Q: How can a nanobody grip a patch of strands and loops where greasy side chains lie among polar and charged ones? The target is a thermonuclease family protein from the Brucella/Ochrobactrum group.

Target: MRETPSSSSFYAPSDAKTVTKPAKPSGSIAGRASVIDADTIEIHGQRIRIWGIDAPEGAQTCKDASGSEYRCGQIGSMKFASYLDEAQPIICAQRDVDRYSRIVASCVNTIGQDLATWLVRNGHALDWPMYSKGAYSRAQSEAKNRKAGIWQGTFVEPWEWRKLRKGAM

Starting nanobody: EVQLVESGGGLVQPGGSLTLSCAASGFTISSYLLAWYRQAPGKKRELVAYITDEGDTYYMKSVKGRFTISRDNAKNSVYLQMNSLRAEDTAVYYCAAKGGGVPGFYWGQGTLVTVSS

Modelled complex:
Amino acid sequence: MRETPSSSSFYAPSDAKTVTKPAKPSGSIAGRASVIDADTIEIHGQRIRIWGIDAPEGAQTCKDASGSEYRCGQIGSMKFASYLDEAQPIICAQRDVDRYSRIVASCVNTIGQDLATWLVRNGHALDWPMYSKGAYSRAQSEAKNRKAGIWQGTFVEPWEWRKLRKGAM
Amino acid sequence: EVQLVESGGGLVQPGGSLTLSCAASGFTISSYLLAWYRQAPGKKRELVAYITDEGDTYYMKSVKGRFTISRDNAKNSVYLQMNSLRAEDTAVYYCAAKGGGVPGFYWGQGTLVTVSS
């Protein structure tokens, strides 16, 4: 693990403290997962940020093929939750811990499918090359060619959307 | 040169027992989640059991109470004790290891377990 993960740039909601163990770098976290949003899950009370991708924020809208607005962050999260519900438990291998005690990890579902790859291939998240070094670029090209998810129309990248929302003055 | 090598498969009668072993080389298992998967003919590969680096375990419903996963970090190995075997346990069993380096699992080559009269 040579590069600095993106954990320091993430804005995490305030979490209740874990009951038994402090968050620390470790090899694995596994169990039944719930979706917080399309790049964040929770297992046993521990927030897990999925490594190398970035998903539209919950408040973010995109434009569909007809140019109509829709809540693409919320839709992506709902599709992700449905996908996970069919394939529990989820198995994550830790890469880092951010300053809010959120694990940054790569994760697979119960049949060994990579969650980040599925999210990007279905157009619910983007490859984030600054952190991933292009690890999901093929999945993203597939999503774009199929006009999957957010690729059905136009959108602002989530990292740019957050920047615009902060009102850079 | 990461390798996972399973052994201990074979033919056994219903109600019998087998112990599967998986030896890892090219990496140290101490920080890895280790898992056993199985694939019966014509079926999708399915998770049988896992054990985390801190020793927490999971078992699929149909094997809970009959199978026990364990790890021995000093021997760089993971085991699956299979008791009270049934015909539906017939499958190729795969050892798998999940670390944080790249997406997916490291996978073994598989060992065949046949439960038959």

A: It has to cover nonpolar surface while leaving buried polar groups with partners. All structures and binding effects here are predictions, not measurements, and may be mistaken. Each variant is built on the reference, the best design so far. Numbering is sequential along each chain, with no antibody scheme.

Q: Does changing the binder's serine 31 to asparagine and aspartate 53 to glutamate improve recognition?

A: Yes, predicted recognition improves, and this becomes the reference. The longer Glu53 keeps hydrogen bonds to target Ser28, while Asn31 has no stable partner. Binder Tyr37 moves its hydrogen bond from the target backbone at Thr110 to Asn109. Neither mutation can be credited alone.

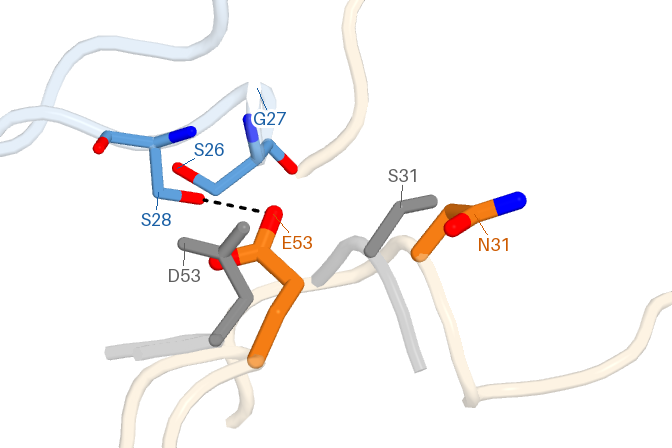
Aspartate 53 to glutamate and serine 31 to asparagine, with old side chains gray, new ones orange, and target Ser26, Gly27 and Ser28 blue. Each close-up shows one of several predicted models, with close polar atoms joined by dashes; the discussion ignores those that don't recur across predictions.

Q: With only valine 102 to arginine and phenylalanine 105 to glycine, would binding remain the same?

A: No, it is expected to fall sharply, with no reliable binding geometry. In the reference, Val102's backbone hydrogen-bonds to target Ser106, and Phe105 covers target Val108. The added charge or the missing ring could be responsible.

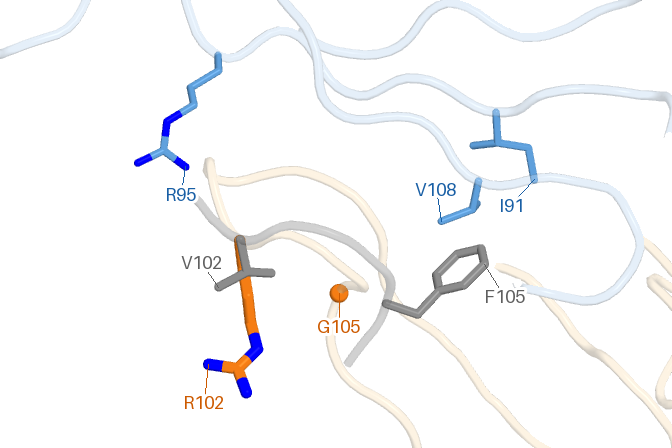
Phenylalanine 105 to glycine and valine 102 to arginine, overlaid on the reference pose near target Ile91, Arg95 and Val108.

Q: Is tyrosine 58 to phenylalanine with proline 103 to tyrosine worth synthesizing for tighter binding?

A: No, predicted binding is far worse, and no convincing complex forms. Tyr58 ordinarily rests on target Pro89, and Pro103 on target Tyr136. Replacing proline may loosen the CDR3 loop, though the lost hydroxyl at 58 could also matter.

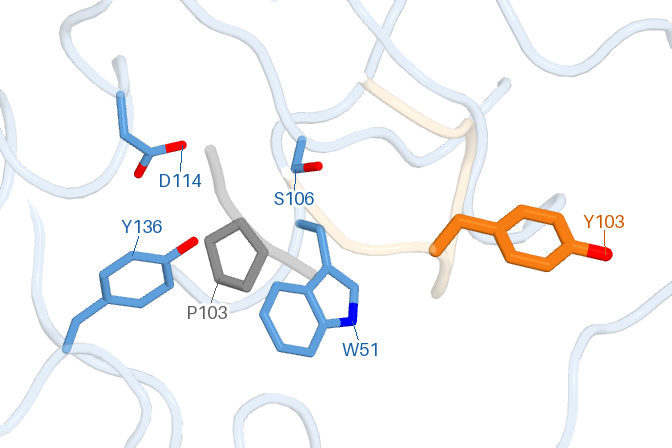
Proline 103 to tyrosine, overlaid on the reference pose near target Trp51, Asp114 and Tyr136.

Q: Does leucine 33 to tyrosine with phenylalanine 105 to leucine favour binding or disfavour it?

A: The model disfavours it. Tyr33 still meets target Ser28 and Ile91, and Leu105 reaches target Val108 and Gly112. Binder Tyr37 loses its hydrogen bond to target Asn109, which suggests altered seating.

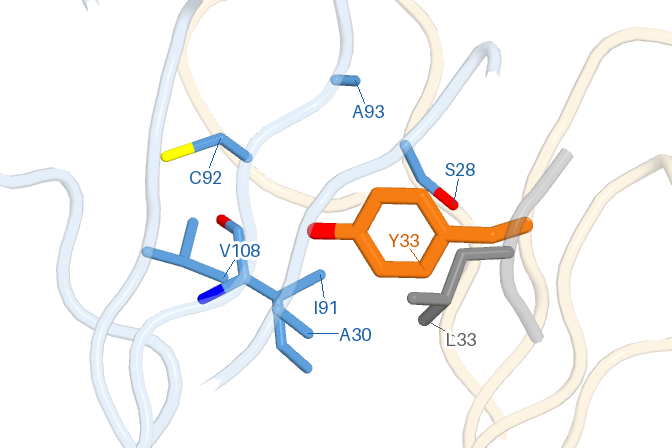
Leucine 33 to tyrosine beside target Ser28, Ala30 and Ile91.

Q: Should I expect asparagine 31 to threonine to leave binding intact, or change it?

A: Expect a large change for the worse, with no dependable placement. Asn31 has no lasting target contact, so the contacts do not explain this.

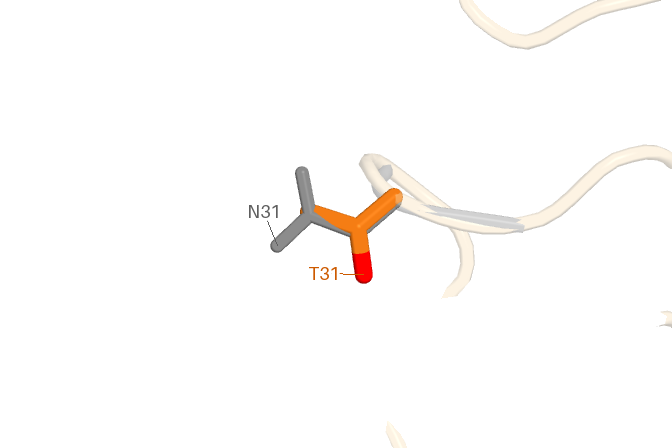
Asparagine 31 to threonine, overlaid on the reference pose, with no target residue close enough to draw.

Q: Does binding survive tyrosine 50 to valine with proline 103 to serine?

A: No, modelled binding weakens greatly and the docking becomes uncertain. Valine probably cannot span target Ala30 and Ile91 as Tyr50 does, and serine lacks the proline ring that meets target Tyr136.

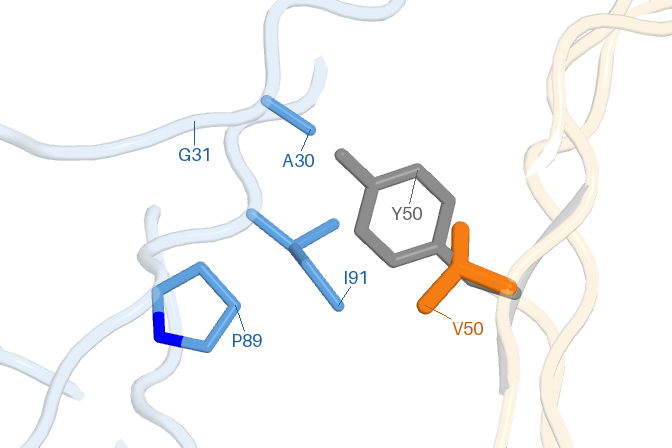
Tyrosine 50 to valine, overlaid on the reference pose near target Ala30, Pro89 and Ile91.

Q: Does glycine 100 to phenylalanine improve recognition?

A: No, predicted recognition is far worse, with no settled complex. Gly100's backbone hydrogen-bonds to target Arg95, and a bulky ring may crowd or reshape that turn.

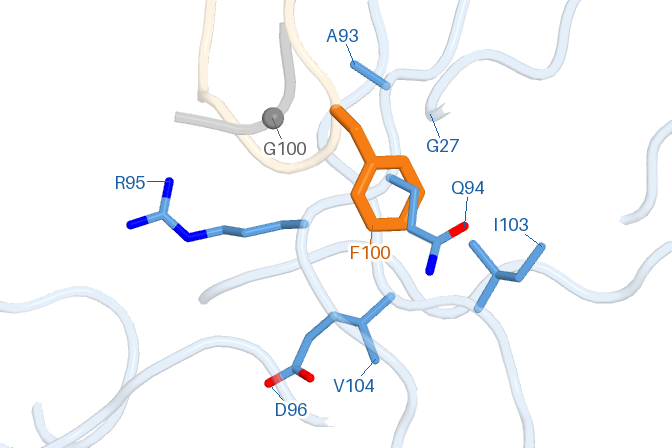
Glycine 100 to phenylalanine, overlaid on the reference pose near target Ala93, Gln94 and Arg95.

Q: If leucine 33 to valine were the only difference, would binding stay the same?

A: No, computed binding drops steeply, leaving no trustworthy arrangement. Leu33 lies against target Ser28 and Ile91, and the shorter valine may fail to fill that space.

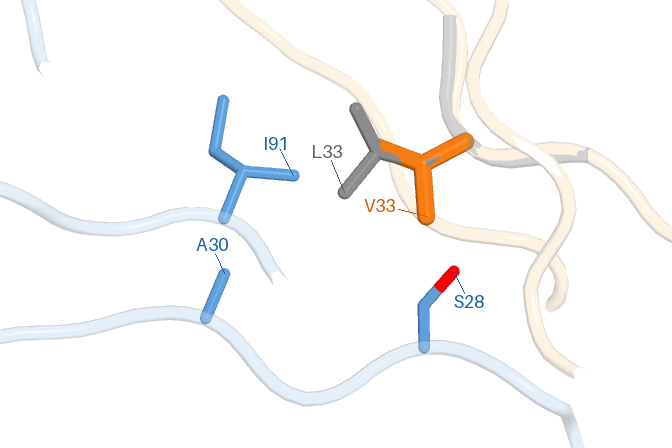
Leucine 33 to valine, overlaid on the reference pose near target Ser28, Ala30 and Ile91.

Q: Is lysine 98 to phenylalanine worth making?

A: Likely yes: predicted binding is far better, making this the reference. Lys98 lies across target Ile91, Ala93 and Val108 and hydrogen-bonds to target Ser106. Phe98 keeps the Ile91 and Val108 contacts, plausibly avoiding the cost of burying a charge on nonpolar surface. The gain comes despite losing hydrogen bonds to target Ser106 and, through binder Gly100 and Gly101, target Arg95.

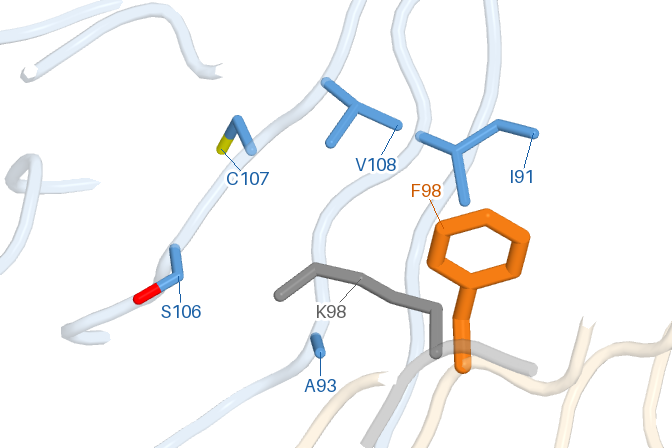
Lysine 98 to phenylalanine beside target Ile91, Ala93, Ser106 and Val108.

Q: Does glycine 99 to isoleucine favour binding or disfavour it?

A: It strongly disfavours predicted binding. Either residue only grazes target Ala93, but binder Phe105 loses contact with target Ser106. The loop may need glycine's backbone freedom.

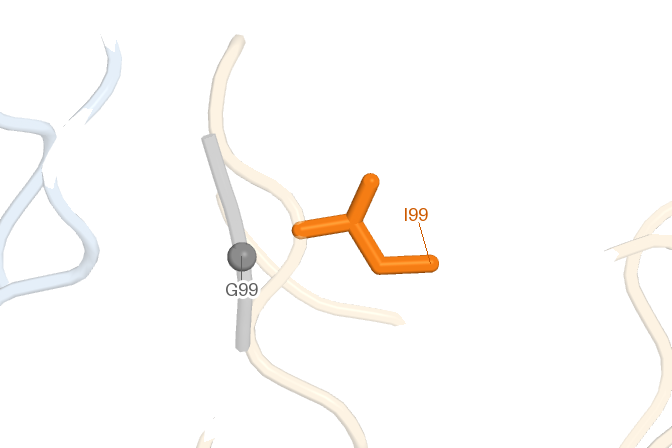
Glycine 99 to isoleucine, with the old binder overlaid on the new pose and no target residue close enough to draw.

Q: Should glutamate 53 to aspartate with phenylalanine 98 to leucine preserve binding, or change it?

A: Expect it to become much worse. Leu98 still reaches target Ile91 and Val108, but the shorter Asp53 loses the hydrogen bonds to target Ser28. Either mutation could contribute.

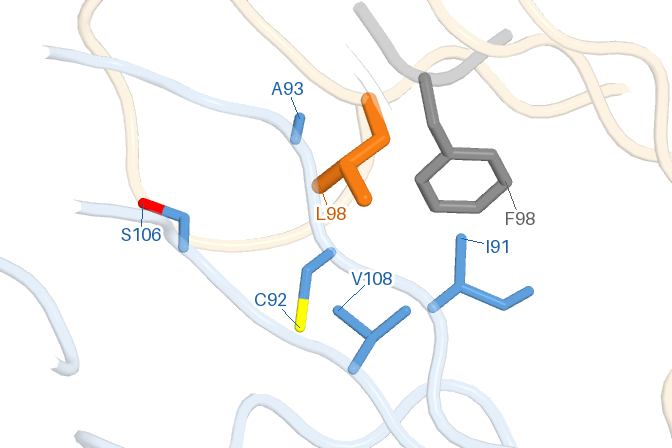
Phenylalanine 98 to leucine beside target Ile91, Cys92, Ala93 and Val108.

Q: Does binding survive asparagine 31 to threonine with phenylalanine 105 to glycine?

A: Yes, it is predicted to improve, and both mutations enter the reference. Thr31 only brushes target Ser26, and Gly105 gives up the ring's contacts around target Ser106 and Val108. However, binder Gly101 regains its bond to target Arg95, and binder Pro103 meets target Trp51. Both mutations appear in earlier, poorer variants, so context seems to matter: perhaps Phe98 makes the second ring dispensable.

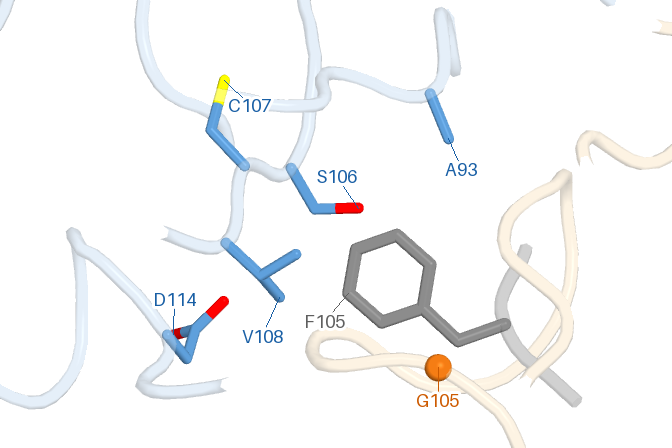
Phenylalanine 105 to glycine beside target Ala93, Ser106 and Val108.

Q: Does glutamate 53 to threonine with phenylalanine 98 to leucine improve recognition?

A: No, computed recognition worsens. Leu98 retains target Ile91 and Val108 as partners, while Thr53 lacks glutamate's hydrogen bonds to target Ser28. That loss is a plausible cause, but it is not isolated.

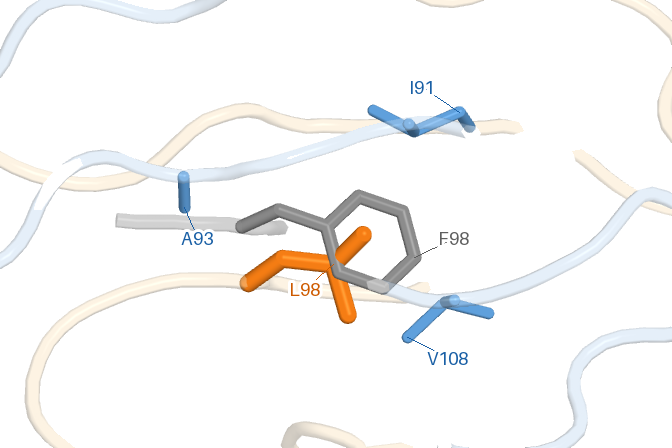
Phenylalanine 98 to leucine near target Ile91, Ala93 and Val108.

Q: With just tyrosine 50 to isoleucine and proline 103 to tryptophan, would binding stay the same?

A: No, it is predicted to decrease greatly, without a credible bound structure. The variant removes the ring covering target Ala30 and Ile91 and adds bulk where proline meets target Trp51; either might disrupt the fit.

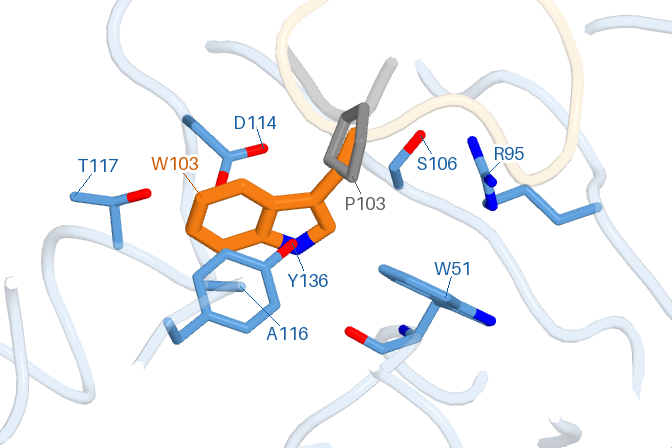
Proline 103 to tryptophan, overlaid on the reference pose near target Trp51, Arg95 and Tyr136.

Q: Is threonine 31 to alanine with proline 103 to methionine worth synthesizing?

A: No, it is expected to bind worse. Position 31 still skims target Ser26, while Met103 leaves target Trp51 for target Ala135 and Tyr136. Proline's compact rigidity may suit this spot better.

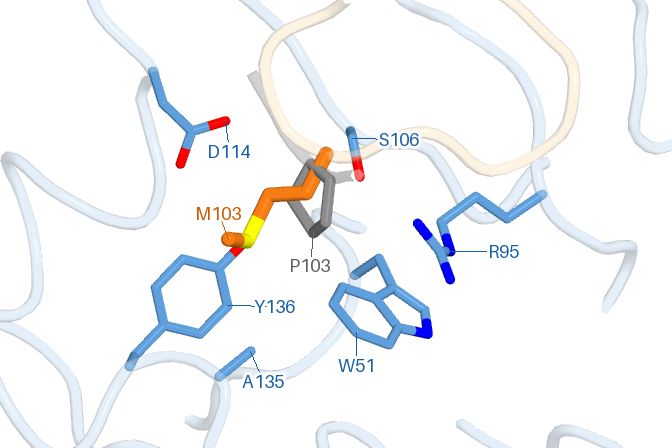
Proline 103 to methionine beside target Trp51, Ala135 and Tyr136.

Q: Does valine 102 to threonine favour binding or disfavour it?

A: Neither, the prediction suggests, so the reference stands. These similarly shaped residues both make only glancing contact with target Arg95.

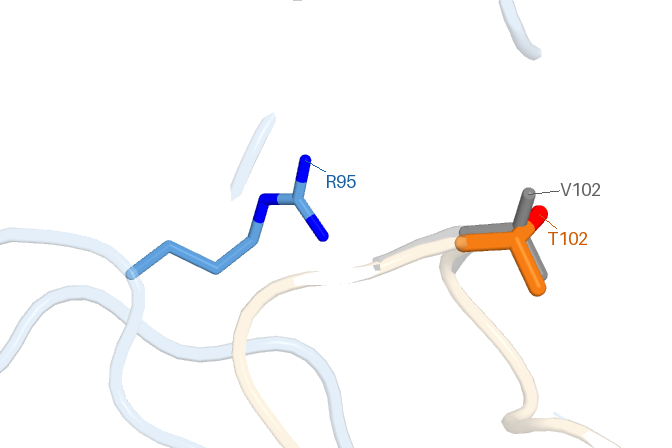
Valine 102 to threonine beside target Arg95.

Q: Should leucine 33 to threonine with tyrosine 58 to tryptophan leave binding intact, or change it?

A: Expect a change for the worse. Thr33 gains a hydrogen bond to target Ser28 and Trp58 stays against target Pro89, but binder Met60 loses that proline. The new bond may not make up for poorer packing.

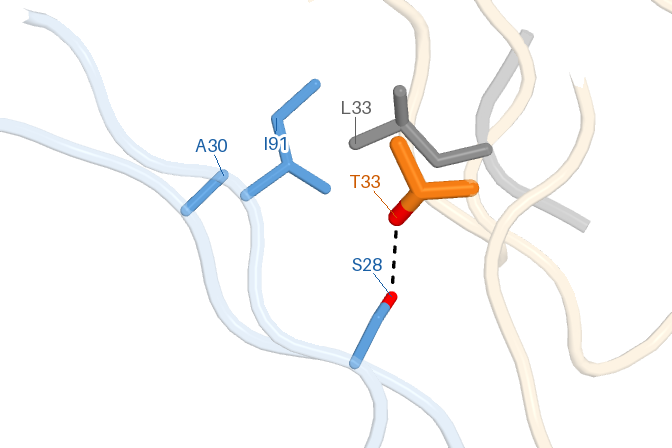
Leucine 33 to threonine beside target Ser28, Ala30 and Ile91.

Q: Which design comes out best overall?

A: The one carrying serine 31 to threonine, aspartate 53 to glutamate, lysine 98 to phenylalanine and phenylalanine 105 to glycine. Its predicted binding is far better than the start's, and its interface is confidently modelled.

Final nanobody: EVQLVESGGGLVQPGGSLTLSCAASGFTISTYLLAWYRQAPGKKRELVAYITEEGDTYYMKSVKGRFTISRDNAKNSVYLQMNSLRAEDTAVYYCAAFGGGVPGGYWGQGTLVTVSS

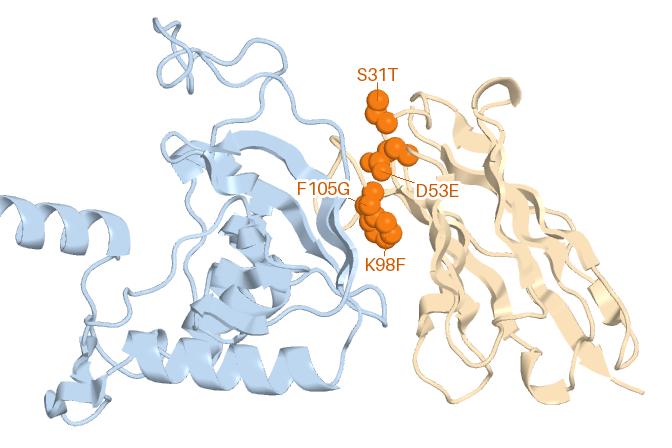
The final complex, with the target pale blue, the binder pale orange and side chains that differ from the start as orange spheres.

Q: What does this target want from a binder?

A: The predictions favour nonpolar cover around target Ile91, supplied by binder Leu33, Leu47, Tyr50 and Phe98. Replacing charge with an aromatic ring at 98 is the clearest single gain. Nearby, binder Tyr58 and Met60 cover target Pro89, while binder Glu53, Tyr37 and Arg45 provide hydrogen bonds to target Ser28 and the backbone of target Asn109 and Ile111, respectively.

They also favour small residues after Phe98, with Gly101's backbone reaching target Arg95 and Pro103 meeting target Trp51. They argue against bulk at 99 or 100 and against shortening Leu33. Less certainly, because those mutations come paired with others, they discourage shortening Glu53 or replacing Tyr50 or Pro103.